# Side-chain edits in a minibinder against a NUDIX hydrolase

The target is a NUDIX hydrolase from Thermodesulfobacteriota: MHEKIKKRGRKPKETPEGRKREILEIVDKNCEPVSILNRESIHKKGLFHKIVHVFLFNEKGEIYLQKKSPLVDENPGLWTSSASGHVLAGEGALISAQRELREELSLKVKLKKVLKLPPSEETNMQCISLFVGYTKKIPKPNPLEIEEGGFFTIEKVENLLQTNPEIFSPTFRFLWKKYWENVSQKSQSEK

The starting design is a 63-residue minibinder: MEPKYTLKDLIAVLKQPNPSDELIEEMVREALKNKNKAKGKDREDYRLMIVFAAQYLARNGPQ

The site combines exposed strand residues of the target, including hydrophobic I23 and I36, with a loop carrying the small residues A89 and G90. From binder helix 2, V28 rests on target I36, and L32 on E25, P33 and S35. From helix 3, R47, I50 and V51 cover the A89–G90 loop, A54 meets target I23, and L57 spans I23 and I36.

All structures and binding effects described here are computed rather than measured.

## Design 1: A12K and L32F

Binder A12, in helix 1, has no steady target contact, while L32 lies against target E25, P33 and S35. The prediction flags this pair of edits for a loss of affinity relative to the start.

The variant cannot be placed reliably on the target. Either the added charge or the larger ring could be responsible, since they arrive together.

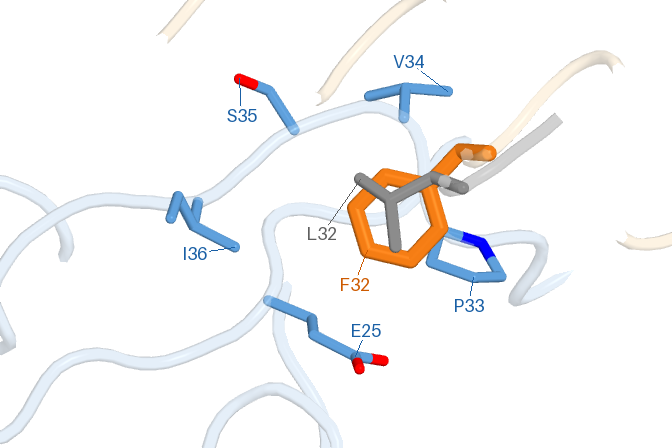
Binder L32F near target E25, P33 and S35, with the old side chain gray, the new one orange and target residues blue. Throughout, dashed lines are the polar contacts of just the one model drawn; the text goes by what most predictions agree on, which may be fewer bonds.

## Design 2: A54K

A long, charged lysine replaces binder A54, whose methyl group touches target I23. The predicted outcome is a large loss of affinity.

No dependable binding mode emerges. Lysine probably needs more room than this spot offers, and burying a charge beside isoleucine is costly.

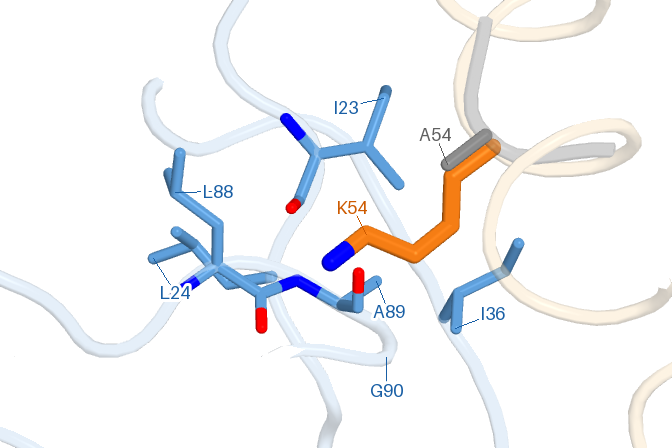
A54K laid onto the earlier design's pose, near target I23, I36 and A89.

## Design 3: A54I

The same alanine over target I23 now becomes isoleucine, which is branched and hydrophobic. What follows for modelled binding is severe impairment.

The binder's placement is again uncertain. Because both charged and nonpolar replacements fare badly, size is the likely constraint at position 54.

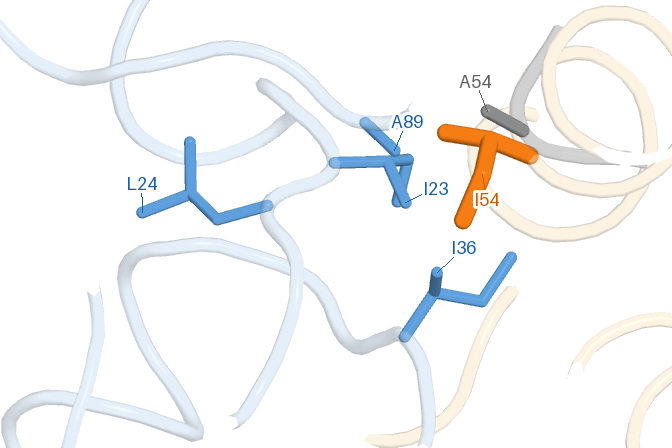
A54I laid onto the earlier design's pose, near target I23, L24 and I36.

## Design 4: P17G and L48E

Binder P17 sits in a loop and L48 in helix 3, neither in steady contact with the target. In the modelled complex, the variant binds about as favorably as the start, which remains the best design so far.

G17 and E48 also make no lasting contact, which plausibly explains the tolerance.

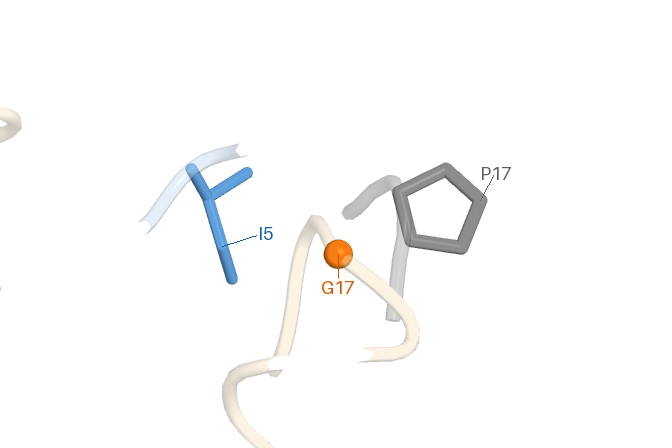
P17G and target I5, with the old binder laid onto the new pose.

## Design 5: P62T

Threonine replaces binder P62, a loop residue near the C-terminus with no regular target partner. This edit registers as roughly neutral for predicted affinity and is not kept.

The binder shifts on the target, but T62 stays unengaged, suggesting that this position contributes little.

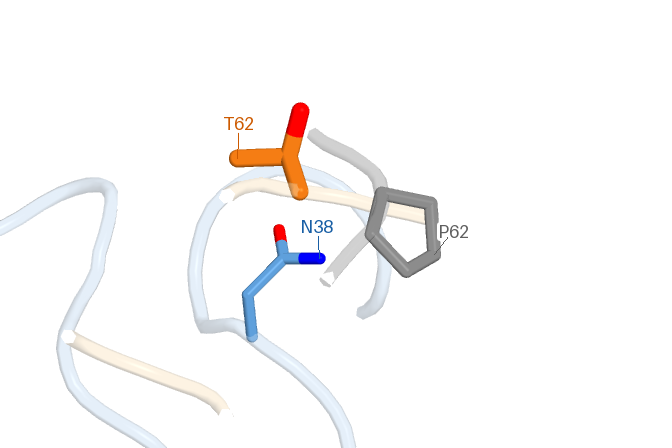
P62T, shown with target N38.

## Design 6: I50H

Binder I50, which packs against target A89 and G90, becomes histidine. The computed result is a steep drop in affinity.

The model finds no convincing arrangement for the complex. Alanine and glycine offer a low, largely nonpolar surface, which may suit an aliphatic side chain better than a polar ring.

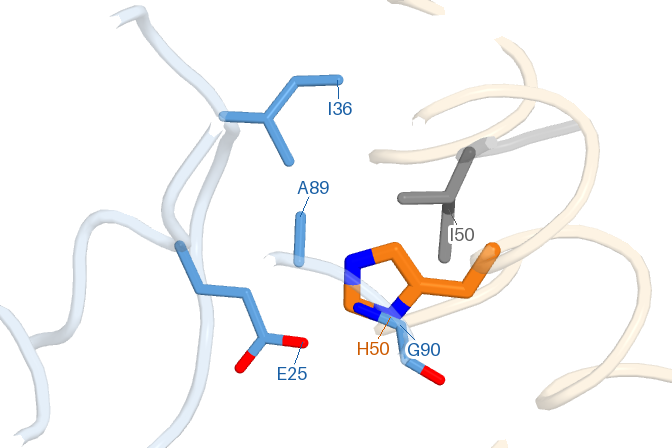
I50H beside target E25, I36, A89 and G90.

## Design 7: L32G and L57V

Two binder leucines shrink: L32, which touches target E25, P33 and S35, and L57, which touches I23 and I36. With these changes, binding is expected to be greatly impaired.

The variant has no well-defined position on the target. Removing hydrophobic surface from both helices is a likely cause, and glycine may also destabilize helix 2. The effects of the two edits cannot be separated.

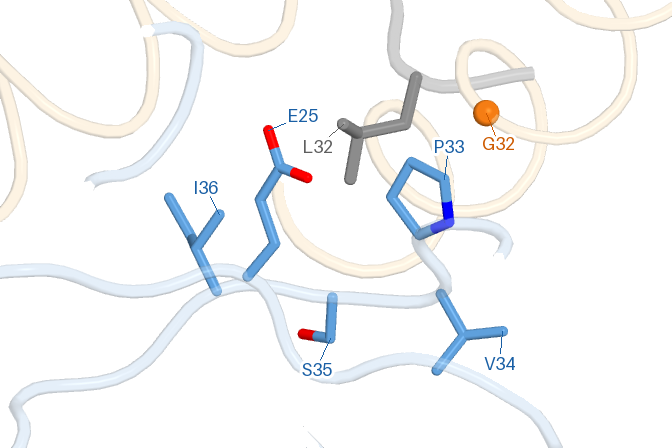
L32G opposite target E25 and the stretch from P33 to I36.

## Design 8: Q63S

Serine replaces the binder's terminal Q63, which only grazes target R21, N38 and S41. The modelled variant binds about as well as the start and is not carried forward.

S63 has no steady contact. The binder shifts, and its N36 gains a hydrogen bond to target E32, with no evident net benefit.

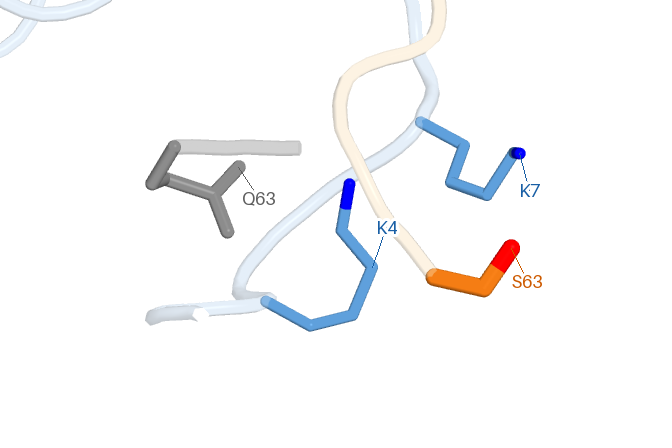
Q63S with target K4 and K7, the old binder laid onto the new pose.

## Design 9: I50Y

Binder I50, over target A89 and G90, now becomes tyrosine. The prediction flags a large loss of affinity.

As with histidine, no reliable complex results. The two designs together suggest that a bulky ring bearing polar atoms fits poorly against this loop.

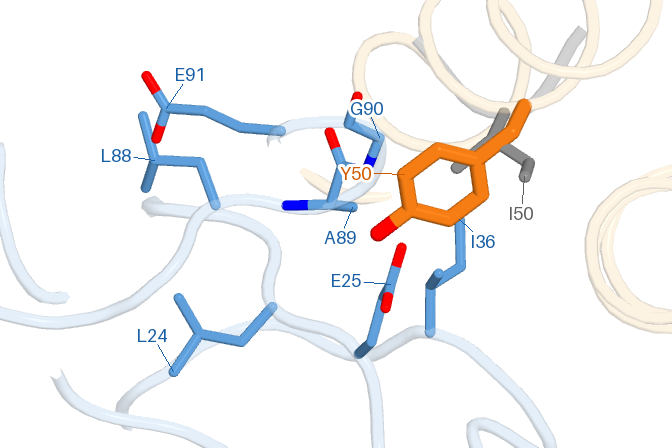
I50Y laid onto the earlier design's pose, near target E25, I36, A89 and G90.

## Design 10: F52D

Aspartate replaces binder F52, a helix 3 residue with no steady target contact. The predicted outcome is a gain of affinity, making this the best design so far, and F52D is carried forward.

D52 has no steady contact either, but the binder shifts and its N36 hydrogen-bonds to target E32. That bond also appears with the neutral Q63S, so the contacts do not fully explain the gain. Longer-range attraction to target R8 may contribute.

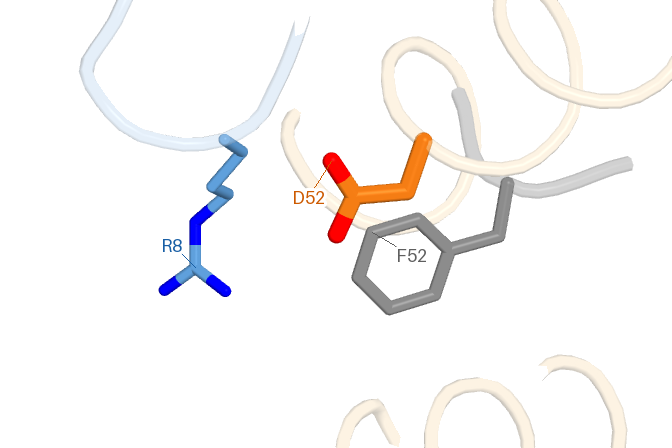
F52D, shown with target R8.

## Design 11: L48V

In the F52D design, binder L48 brushes target K6, and here it is shortened to valine. What follows for predicted binding is impairment.

V48 packs against target R8, but the binder moves and its N36 loses the bond to target E32. That loss, or valine's weaker preference for helices, may outweigh the new contact.

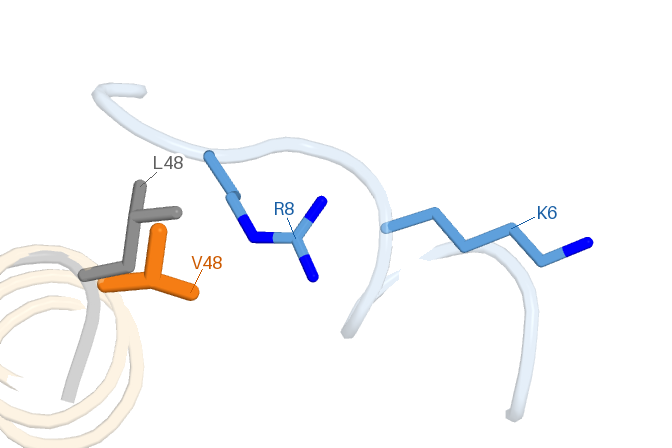
L48V near target K6 and R8.

## Design 12: R29E and R59G

Binder R29, in helix 2, lightly touches target V34 and S35, while R59, in helix 3, skims R10 and R21. In the computed complex, the variant binds less favorably than the F52D design.

The pose changes, with E29 keeping the same faint contacts and G59 making none. Glycine may loosen the helix, or glutamate may be repelled by acidic target residues, but neither edit is tested alone.

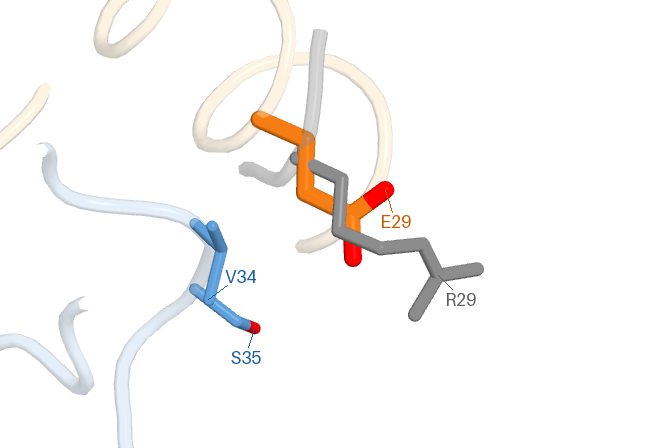
R29E beside target V34 and S35.

## Design 13: L48D

Binder L48, in marginal contact with target K6, now becomes aspartate. This edit is flagged for lower predicted affinity, so leucine stays.

D48 packs against target R8 and forms a salt bridge with it, while binder L32 loses a contact with target V34. Valine and aspartate thus both reach R8 as a contact elsewhere disappears. Both also favor helices less than leucine or the glutamate tolerated in design 4, another possible explanation.

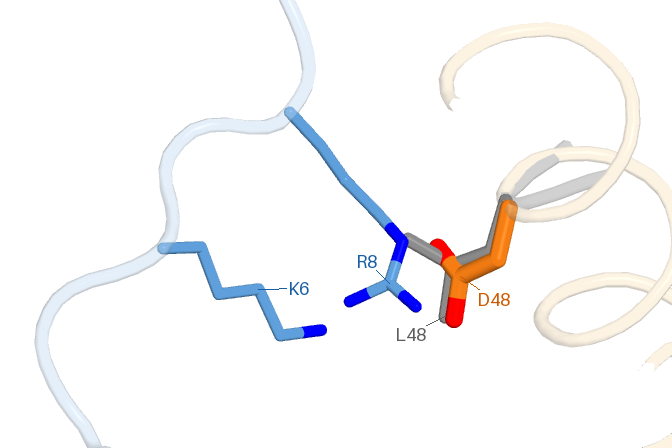
L48D near target K6 and R8.

## Design 14: N36R

Arginine replaces binder N36, the helix 2 residue that hydrogen-bonds to target E32. The predicted outcome is a large gain of affinity, and N36R joins F52D in the best design so far.

R36 forms a salt bridge with E32 and a hydrogen bond to the backbone of target P33. The binder shifts, and its L32 leaves target E25. Arginine's reach and charged, hydrogen-donating tip probably suit a loop offering both a carboxylate and a backbone carbonyl.

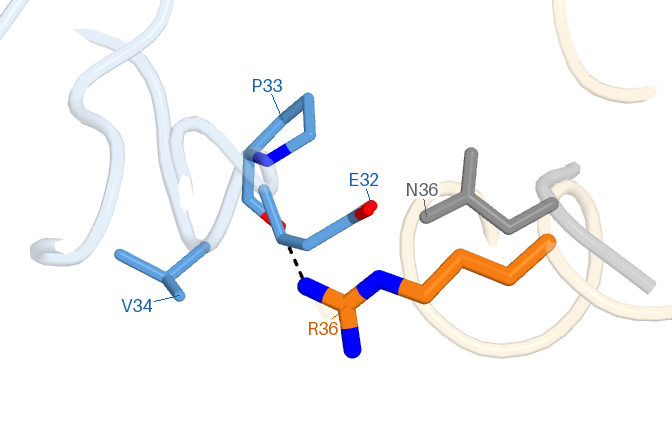
N36R beside target E32, P33 and V34.

## Design 15: D52I

With R36 in place, binder D52 forms a salt bridge with target R8. When it becomes isoleucine, the modelled consequence is sharply impaired binding.

I52 has no steady contact, and the binder moves so that its R29 rests on target S35. Aspartate now outperforms two hydrophobic residues here, suggesting that its charge or polarity matters, and it is retained.

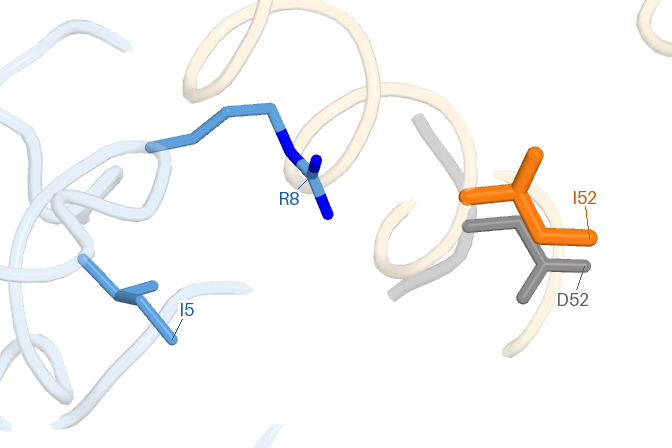
D52I, shown with target I5 and R8.

## Design 16: I50V and L57F

Binder I50, on target A89 and G90, loses a carbon, while L57, on target I23 and I36, becomes aromatic. In the modelled complex, this variant binds more favorably than the best design so far, and both edits are kept.

V50 and F57 retain the same partners, although binder D52 loses its salt bridge to target R8. Phenylalanine may cover the isoleucines more fully, and valine may fit the loop more closely, but neither can be credited alone.

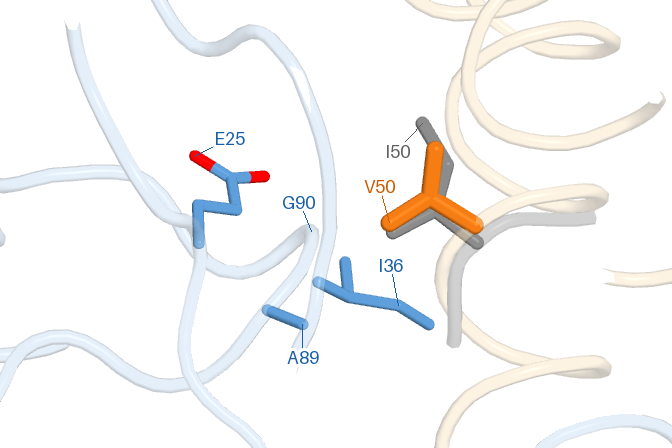
I50V beside target E25, I36, A89 and G90.

## Design 17: L32F

Binder L32, now touching target P33, V34 and S35, becomes phenylalanine with no accompanying edit. The prediction indicates essentially unchanged affinity, so leucine stays.

F32 keeps those contacts and also reaches target E25 and I36, so wider contact need not improve predicted binding. This tolerance casts suspicion on A12K in design 1, although the surrounding binder differs.

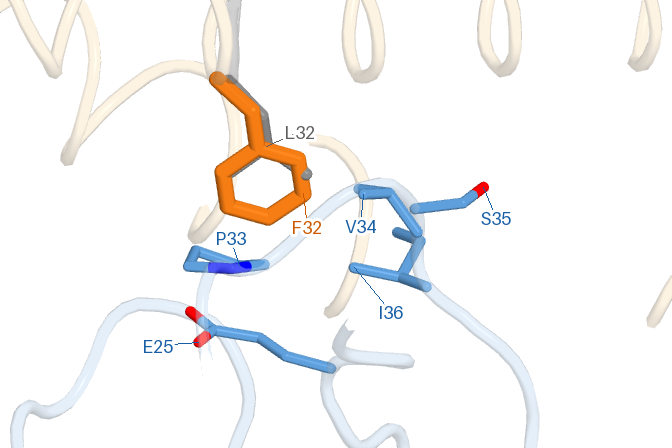
L32F opposite target E25 and the stretch from P33 to I36.

## The design with N36R, I50V, F52D and L57F

The best design overall is design 16: MEPKYTLKDLIAVLKQPNPSDELIEEMVREALKNKRKAKGKDREDYRLMVVDAAQYFARNGPQ

It is predicted to bind far better than the start, and its interface is modelled with confidence. Binder R36 and R47 hydrogen-bond to the target backbone at P33 and G90, respectively. The salt bridge from R36 to target E32 is not among this model's steady contacts.

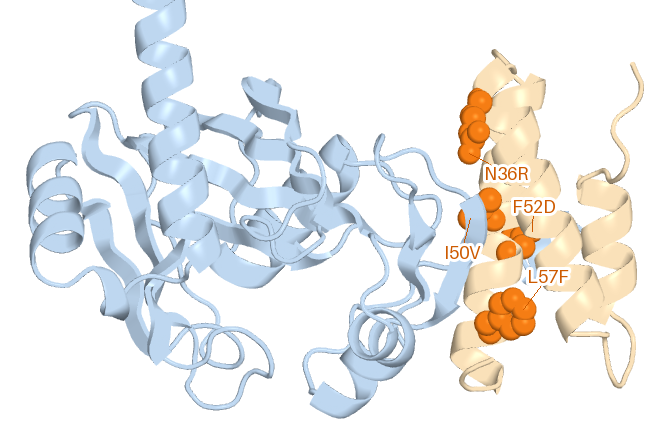
The whole complex, with the target pale blue, the binder pale orange and the side chains of N36R, I50V, F52D and L57F as orange spheres.

## What this target wants from a binder

The predictions favor hydrophobic cover over target I23 and I36, supplied by binder V28, a small alanine at 54, and leucine or phenylalanine at 57. Against target A89 and G90, they favor compact aliphatic side chains, as at binder positions 50 and 51, alongside R47. The best combination tried pairs V50 with F57.

Along target P33 to S35, binder position 32 accepts leucine or, in the best design, phenylalanine. At the polar edges, the predictions prefer arginine at 36, facing target E32 and P33, and aspartate at 52, even without a persistent salt bridge.

They disfavor larger residues at binder position 54, polar rings at 50, hydrophobic residues at 52, and valine or aspartate at 48. They also argue against shrinking 32 and 57 together, and against pairing R29E with R59G or A12K with L32F.